Interviewer: What is the target?

Designer: It is a Ser-Thr-rich glycosyl-phosphatidyl-inositol-anchored membrane family protein from Cyanobacteriota, or possibly one domain of it. The site consists mainly of strands, with a few loop residues. All structures and binding effects described here are computed predictions, not experimental measurements.

Interviewer: The target sequence is: MENDKSANLTIEALPDTQPPLVKVISPNGGEILKVGDWVTIMWKSLDNVEIVEHRVRISRQGQNGTFAPIVKGLDGDDMSYDWQVTGPGTSKAVIQVVAFDAAGNRGFDNSDTPFIIQP

The starting binder, an antibody Fv numbered sequentially along each chain, is: VH: QVQLVQSGPEVKKPGTSMKISCKASGFDFAGYIIQWVRQARGQRLEWIGWIVPGYDFTNYAQKFQERVTITRDMSTSTAYMELSSLRSEDTAVYYCAANLVALQYLLYWGQGTLVTVSS VL: DIQMTQSPSSLSASVGDRVTITCRASQSVNGLFNWYQQKPGRAPKLLIYAVSNLQSGVPSRFSGSGSGTDFTLTISSLQPEDFATYYCQQSSKGRITFGQGTKLEIK

Predicted structure:
Amino acid sequence: MENDKSANLTIEALPDTQPPLVKVISPNGGEILKVGDWVTIMWKSLDNVEIVEHRVRISRQGQNGTFAPIVKGLDGDDMSYDWQVTGPGTSKAVIQVVAFDAAGNRGFDNSDTPFIIQP
Amino acid sequence: QVQLVQSGPEVKKPGTSMKISCKASGFDFAGYIIQWVRQARGQRLEWIGWIVPGYDFTNYAQKFQERVTITRDMSTSTAYMELSSLRSEDTAVYYCAANLVALQYLLYWGQGTLVTVSS
Amino acid sequence: DIQMTQSPSSLSASVGDRVTITCRASQSVNGLFNWYQQKPGRAPKLLIYAVSNLQSGVPSRFSGSGSGTDFTLTISSLQPEDFATYYCQQSSKGRITFGQGTKLEIK
């Protein structure tokens, strides 16, 4: 005779594997900026778990170029960064914002189209 | 050719709400920020908040966070600012203004809308 | 939010005078700092953006300087049309604060 007791398996909560959703708002394409200008990089990020860090990166060779860091260690609540535009100049600048959640997932977004940095 | 045209003056009773429109022309509405600023008689300019119409993305001054809602209609290139639970201290001229998203200075200004809250 | 304190609150001056208005931020705003002119019954008008850049159509007698927390607007030789109220403004992290204004009156 099988168990007179029906055993229900404990249902564990599944780990959150969904990355943060990120949207770059500015610079997002077509802007003309100069090295030394102060601008505000803006983004929106959302996740169903806590976002713990943002990083901002730049490519000077378009969407498929190499992304170099602008800043790391921004708070999970930050949605902007005051940037003094760095050189060298380019006609193919793209900003990337990266978000990390508490589970170690990452999401990102790039500027929709390139913008210009003048020397 | 850039214009921001605001709705006309309003007289309101305390405890009610008001909603002001700001119709934009002569620029790409999606690519700008629409700012809201007020000025009571003899007082400083006071920032209320802004919207990025292209992303329906808002930011509010802490003082107004609980009472203000900023919205937009992309089809008419119009922004709206609604302030609820009006008090006599809310009597002011309300301005909309516009700037490019990356550049945080108020370049274009509407004509202002006088809102009077009489108790 | 960052507080902006202007000095003086008002001043009287004559045509031809050199006028200086100062603004101090409660914390650094870097180069995200601007000046506006407002005449009675009119919307403010951008004068100077990013500390020292004159907006198109602004006469060269206006100049701006400063850095960090301390900023100055100078009018080198006051003209009759310069009698107005002047406001400083910061926009660090996309959040805006204005100074309380400086009313410039004819003597």

How do the two meet?

Designer: In CDR-H2, VH Trp50, Val52, Tyr55 and Phe57 together cover target Lys23, Ile25, Met42 and Lys44. In CDR-H3, the backbone of VH Ala102 hydrogen-bonds to target Ser26 and Thr40. VL meets target Trp38, Ser80 and Asp82. This design is our first reference, and any variant predicted to improve on the reference replaces it.

Interviewer: Do VH Ala102Val and VL Ser92Ile together loosen the hold on the target?

Designer: No, the predicted hold becomes firmer, and this variant becomes the reference. VH Val102 keeps the backbone hydrogen bonds and adds contact with target Pro27, Leu33 and Val39. In CDR-L3, VL Ile92 gives up serine's hydrogen bond to target Asp82. Elsewhere, VH Phe57 gains target Met42, while VH Val52 eases away from target Ile25. Covering a nonpolar patch with valine plausibly helps, but neither change is tested alone.

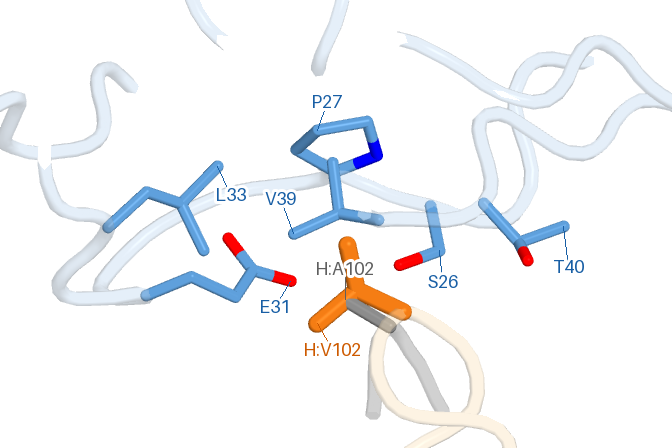
VH Ala102Val beside target Ser26, Pro27, Leu33, Val39 and Thr40, with the old side chain gray, the new one orange and the target's residues blue. Dashes in these pictures mark polar contacts in a single prediction; the text follows the consensus of the predictions, so the two can differ.

Interviewer: Is the binder improved by VH Val52Asp?

Designer: It appears not; predicted binding worsens sharply, and the reference stays. This CDR-H2 valine only grazes target Ile25 and Met42, and with aspartate the pose is too uncertain to describe. A charge is probably costly beside these nonpolar residues, where it could lose water without gaining a partner.

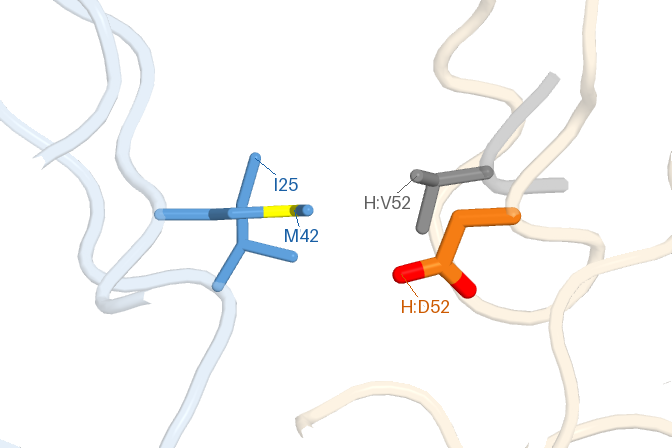
VH Val52Asp beside target Ile25 and Met42.

Interviewer: Is complex formation favoured or disfavoured by VH Leu103Phe?

Designer: Favoured, in the prediction, so the change is carried forward. Leucine at this CDR-H3 position hardly reaches target Val39, whereas phenylalanine rests against both Val39 and Leu33. As the only change, it earns the credit, probably because the broad ring buries more hydrophobic surface.

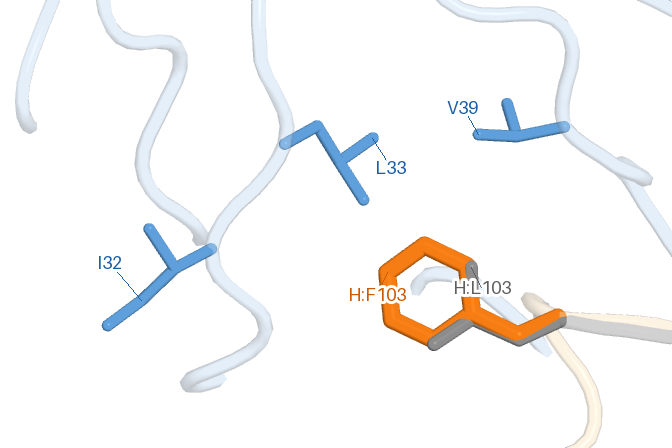
VH Leu103Phe beside target Ile32, Leu33 and Val39.

Interviewer: Rate VH Trp50Phe, VH Val102Tyr and VL Lys93Asn together as positive, negative or null for affinity.

Designer: Strongly negative, as predicted, so none is kept. VH Phe50 loses most of tryptophan's contact with target Met42. VH Tyr102 reaches target Glu31 and keeps Leu33, but loses Pro27, Val39 and the hydrogen bond to Ser26. VL Asn93 adds a backbone hydrogen bond to target Ser80. Tyrosine may be too bulky for its place and phenylalanine too small, though their effects cannot be separated.

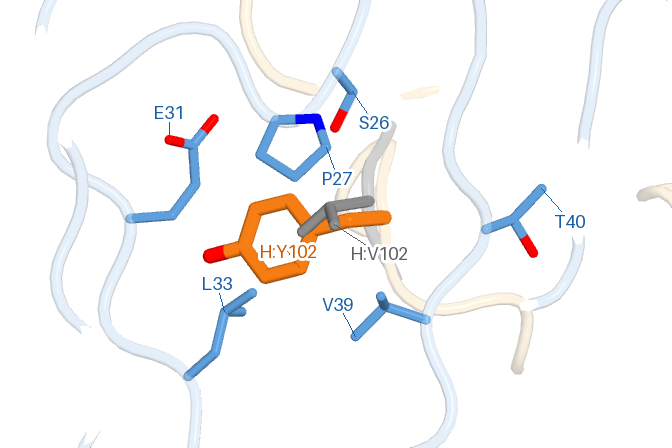
VH Val102Tyr beside target Ser26, Pro27, Glu31, Leu33, Val39 and Thr40.

Interviewer: Do VL Ser91Asp, Ile92Gln and Lys93His reduce the binder's hold?

Designer: Yes, the modelled hold is greatly reduced, and the reference stands. These CDR-L3 positions meet target Asp82 much as before: the first two skim it and the third bonds to it through the backbone. VL Asn30 even gains a hydrogen bond to it, so the contacts do not explain the loss. Repulsion between VL Asp91 and target Asp82 is one possibility.

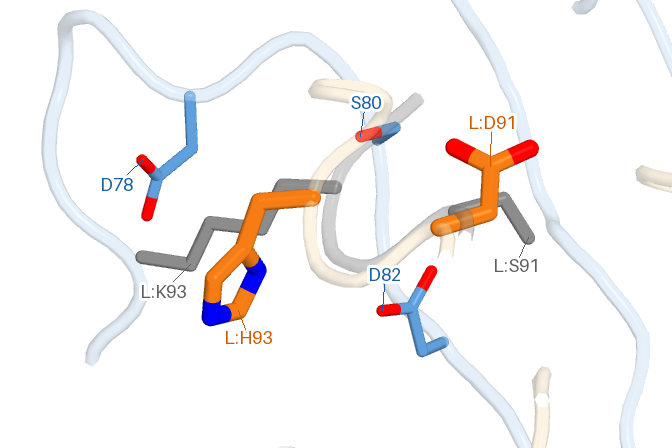
VL Lys93His and Ser91Asp beside target Asp78, Ser80 and Asp82.

Interviewer: Is the binder improved by VL Leu32Tyr, Ile92Tyr and Lys93Arg?

Designer: It appears not; computed binding is far worse, and the variant is dropped. In CDR-L1, VL Tyr32 keeps leucine's contacts with target Trp38 and Asp82, adds Val39 and hydrogen-bonds to that valine's backbone. The other two positions meet target Asp82 as before, while VH Tyr55 loses a backbone hydrogen bond to target Lys44. The new tyrosines might crowd the interface, but the contacts offer no clear cause.

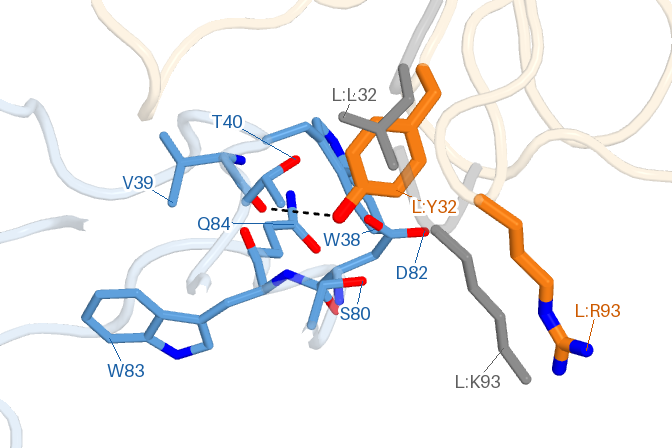
VL Leu32Tyr and Lys93Arg beside target Trp38, Val39, Ser80 and Asp82.

Interviewer: Do VH Tyr55Ser, VH Val101Phe and VL Asn30Lys favour or disfavour the complex?

Designer: They are predicted to disfavour it heavily, so the reference is unchanged. VH Tyr55 lies against target Lys23 and Ile25 and hydrogen-bonds to Asn28 and Lys44; serine leaves only a faint touch on Ile25. In CDR-H3, VH Phe101 keeps target Ile25 and Ser26 but loses Met42, and neighbouring VH Val102 loses its bond to Ser26. VL Lys30 still meets target Trp38. Either VH change could account for much of the damage.

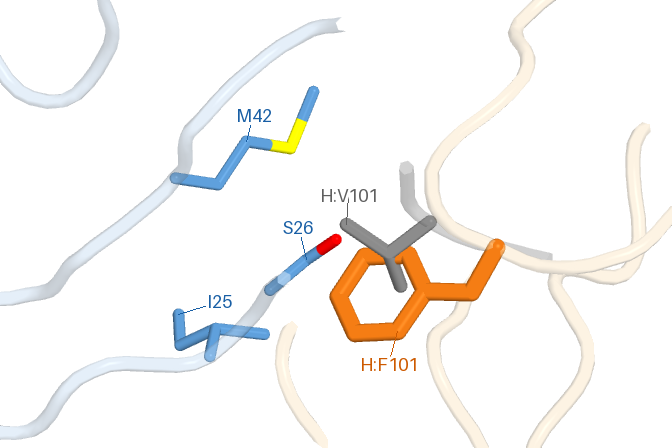
VH Val101Phe beside target Ile25, Ser26 and Met42.

Interviewer: Rate VL Asn53Lys for affinity: positive, negative or null?

Designer: Most likely null, going by the prediction, so asparagine stays. This CDR-L2 position goes from scarcely reaching target Asp37 to forming a salt bridge with it. At the edge of an interface, competition from water and the cost of ordering a flexible lysine may cancel that attraction.

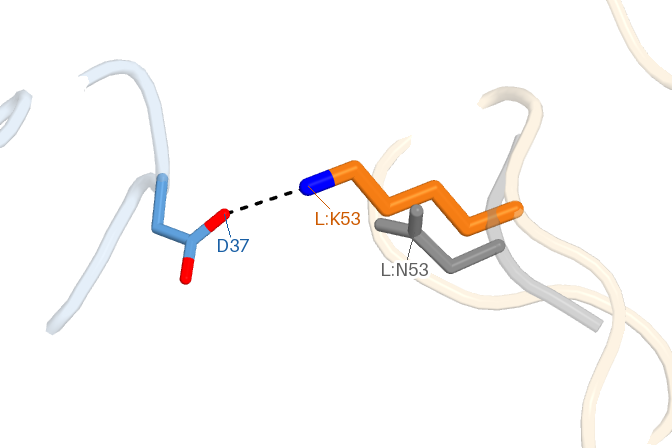
VL Asn53Lys beside target Asp37.

Interviewer: Do VH Phe103Asp and VL Ile92Val weaken the hold?

Designer: Yes, the predicted hold is reduced, and neither is kept. VH Asp103 has no lasting target contact, whereas phenylalanine covers target Leu33 and Val39. VH Val102 also loses Val39, though it settles closer to target Ser26. VL position 92 remains marginal to target Asp82. Uncovering the hydrophobic patch seems the likelier cause.

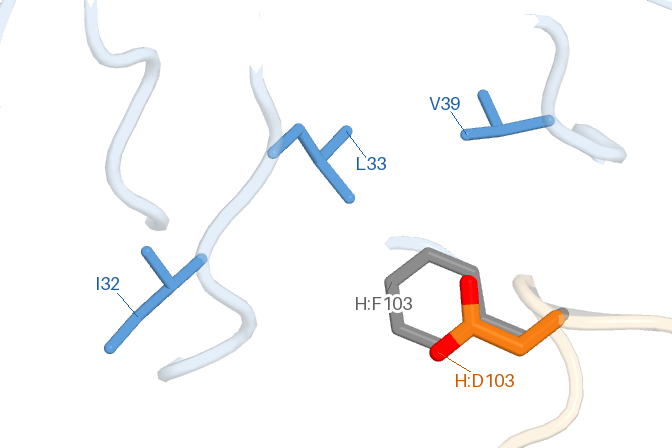
VH Phe103Asp beside target Ile32, Leu33 and Val39.

Interviewer: Does VH Val102Thr improve the binder?

Designer: It appears not; predicted binding is about the same, and valine stays. Threonine keeps the backbone hydrogen bonds and the contact with target Val39, trading Pro27 and Leu33 for a side-chain hydrogen bond to Ser26. It has nearly valine's shape, so the polar gain may balance the nonpolar loss.

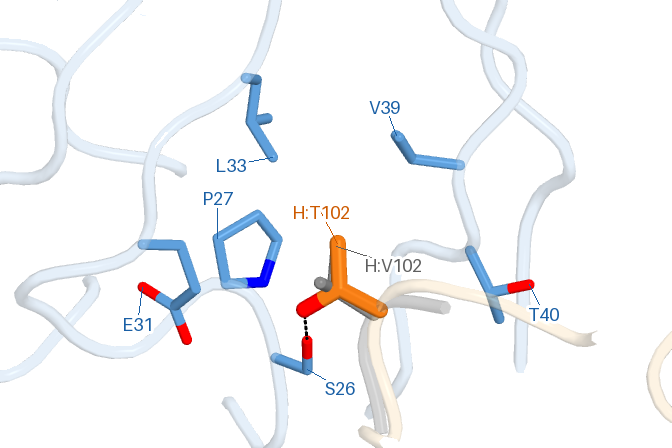
VH Val102Thr beside target Ser26, Pro27, Leu33, Val39 and Thr40.

Interviewer: Is complex formation favoured or disfavoured by VH Tyr55Leu, Asp56Tyr and Phe103Trp?

Designer: Disfavoured, as modelled, so the reference remains. VH Leu55 still covers target Lys23 and Ile25 but lacks the hydrogen bonds to Asn28 and Lys44. VH Tyr56, like aspartate, only brushes target Lys44. VH Trp103 keeps target Leu33 and Val39 and adds Asp37. The lost hydrogen bonds are a plausible cause, although the other changes may contribute.

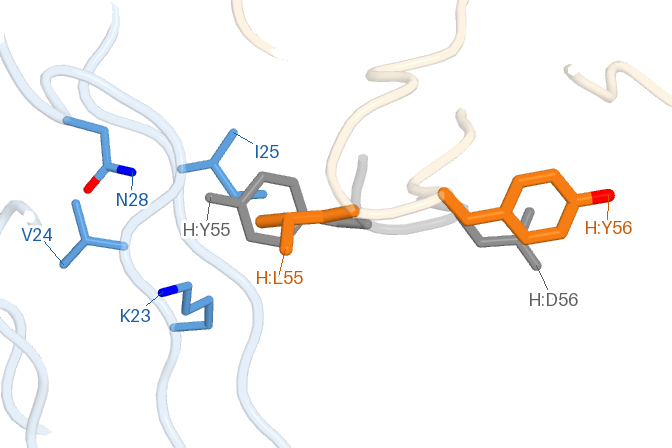
VH Tyr55Leu and Asp56Tyr beside target Lys23, Val24, Ile25 and Asn28.

Interviewer: Are VH Asp56Glu and VL Ile92Val together positive, negative or null for affinity?

Designer: Null is the prediction, and neither is adopted. Before and after, VH position 56 has only slight contact with target Lys44, as does VL position 92 with target Asp82. Such conservative changes probably matter little where there is so little contact.

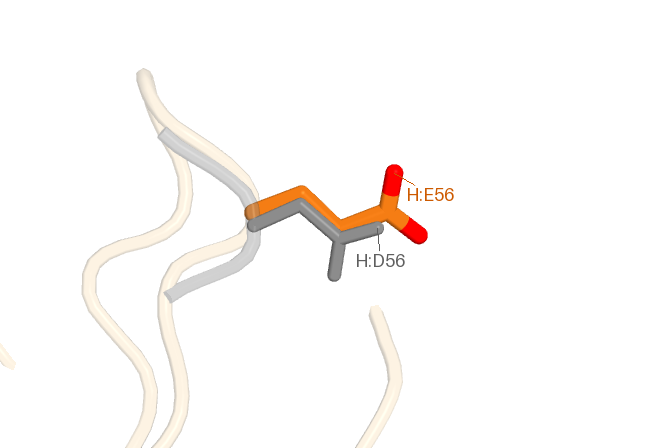
VH Asp56Glu, with no target residue near enough to be drawn.

Interviewer: Do VH Phe57Trp and Val102Pro reduce the hold on the target?

Designer: Yes, the computed hold is weaker, so both are set aside. VH Trp57 covers the same target residues as phenylalanine: Ile25, Met42, Lys44 and Met79. VH Pro102 keeps target Leu33, Val39 and the Thr40 bond, but loses Pro27 and the bond to Ser26. Proline has no backbone NH to donate, which could explain that missing bond. VH Tyr55 and Val101 also lose their respective links to target Lys44 and Met42, so the cost may be spread out.

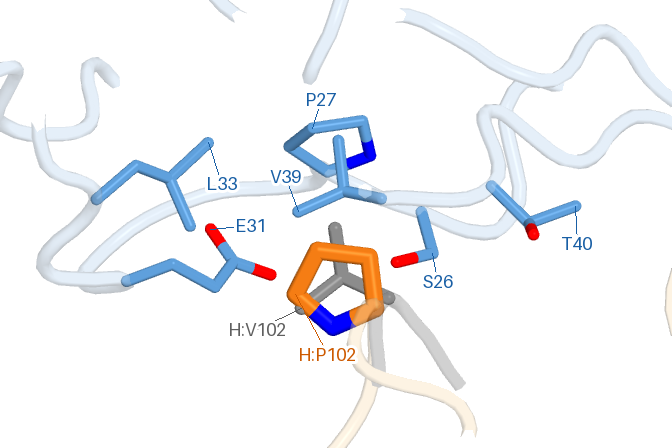
VH Val102Pro beside target Ser26, Pro27, Leu33, Val39 and Thr40.

Interviewer: Is the binder improved by VL Leu32Phe, Lys93Arg and Gly94Ala?

Designer: It appears so; predicted binding strengthens, and this variant becomes the reference. VL Phe32 keeps target Trp38 and Asp82 and adds Val39. VL Arg93 retains the backbone bond to Asp82. VL Ala94 lightly touches target Thr40, Met42, Ser80 and Asp82, where glycine only approaches Ser80. The ring and the methyl may fill space better, but no change is isolated. Arginine also appears in the unfavourable variant with VL Tyr32 and Tyr92, so the difference presumably lies in those tyrosines or the alanine.

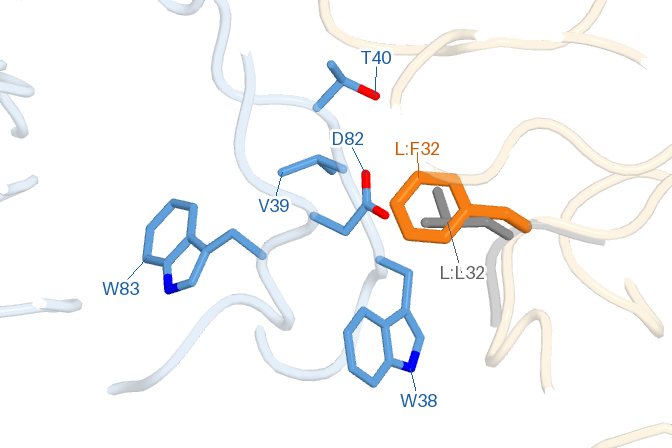
VL Leu32Phe beside target Trp38, Val39, Thr40, Asp82 and Trp83.

Interviewer: Which design is best overall?

Designer: This reference, which is predicted to bind far better than the start and has a confidently modelled interface. It carries VH Ala102Val and Leu103Phe, with VL Leu32Phe, Ser92Ile, Lys93Arg and Gly94Ala.

Its sequence is: VH: QVQLVQSGPEVKKPGTSMKISCKASGFDFAGYIIQWVRQARGQRLEWIGWIVPGYDFTNYAQKFQERVTITRDMSTSTAYMELSSLRSEDTAVYYCAANLVVFQYLLYWGQGTLVTVSS VL: DIQMTQSPSSLSASVGDRVTITCRASQSVNGFFNWYQQKPGRAPKLLIYAVSNLQSGVPSRFSGSGSGTDFTLTISSLQPEDFATYYCQQSIRARITFGQGTKLEIK

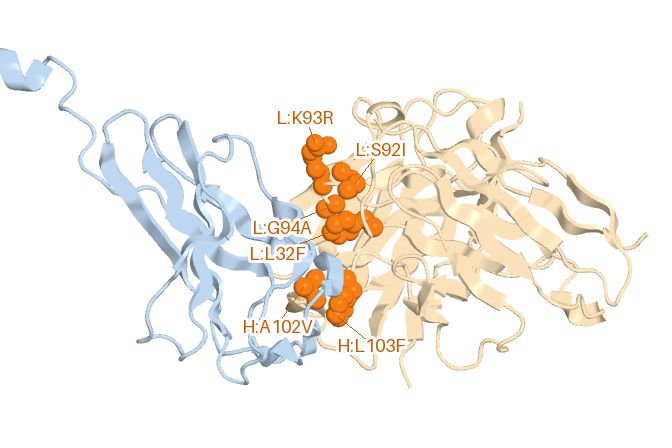
The whole final complex, with the target pale blue, the binder pale orange and the side chains that differ from the start as orange spheres.

Interviewer: What does this target want from a binder?

Designer: The predictions favour hydrophobic cover for target Leu33 and Val39. That means phenylalanine at VH 103 and a compact, branched residue at VH 102, valine or threonine, whose backbone bonds to target Ser26 and Thr40. Around target Ile25 and Met42, they favour keeping VH Trp50, Phe57 and Val101, with VH Tyr55 supplying both a ring and a hydrogen bond to target Asn28. On VL, the favoured combination puts Phe32 against target Trp38 and Val39, the Arg93 backbone on target Asp82, and a small Ala94 alongside.

The clearest thing to avoid is aspartate at VH 52. Combined changes also cast doubt on aspartate at VH 103 or VL 91, tyrosine or proline at VH 102, smaller residues at VH 50 or 55, and paired tyrosines at VL 32 and 92. An extra salt bridge at the rim brings no predicted gain; the improved variants all add nonpolar contact while preserving the backbone hydrogen bonds of CDR-H3.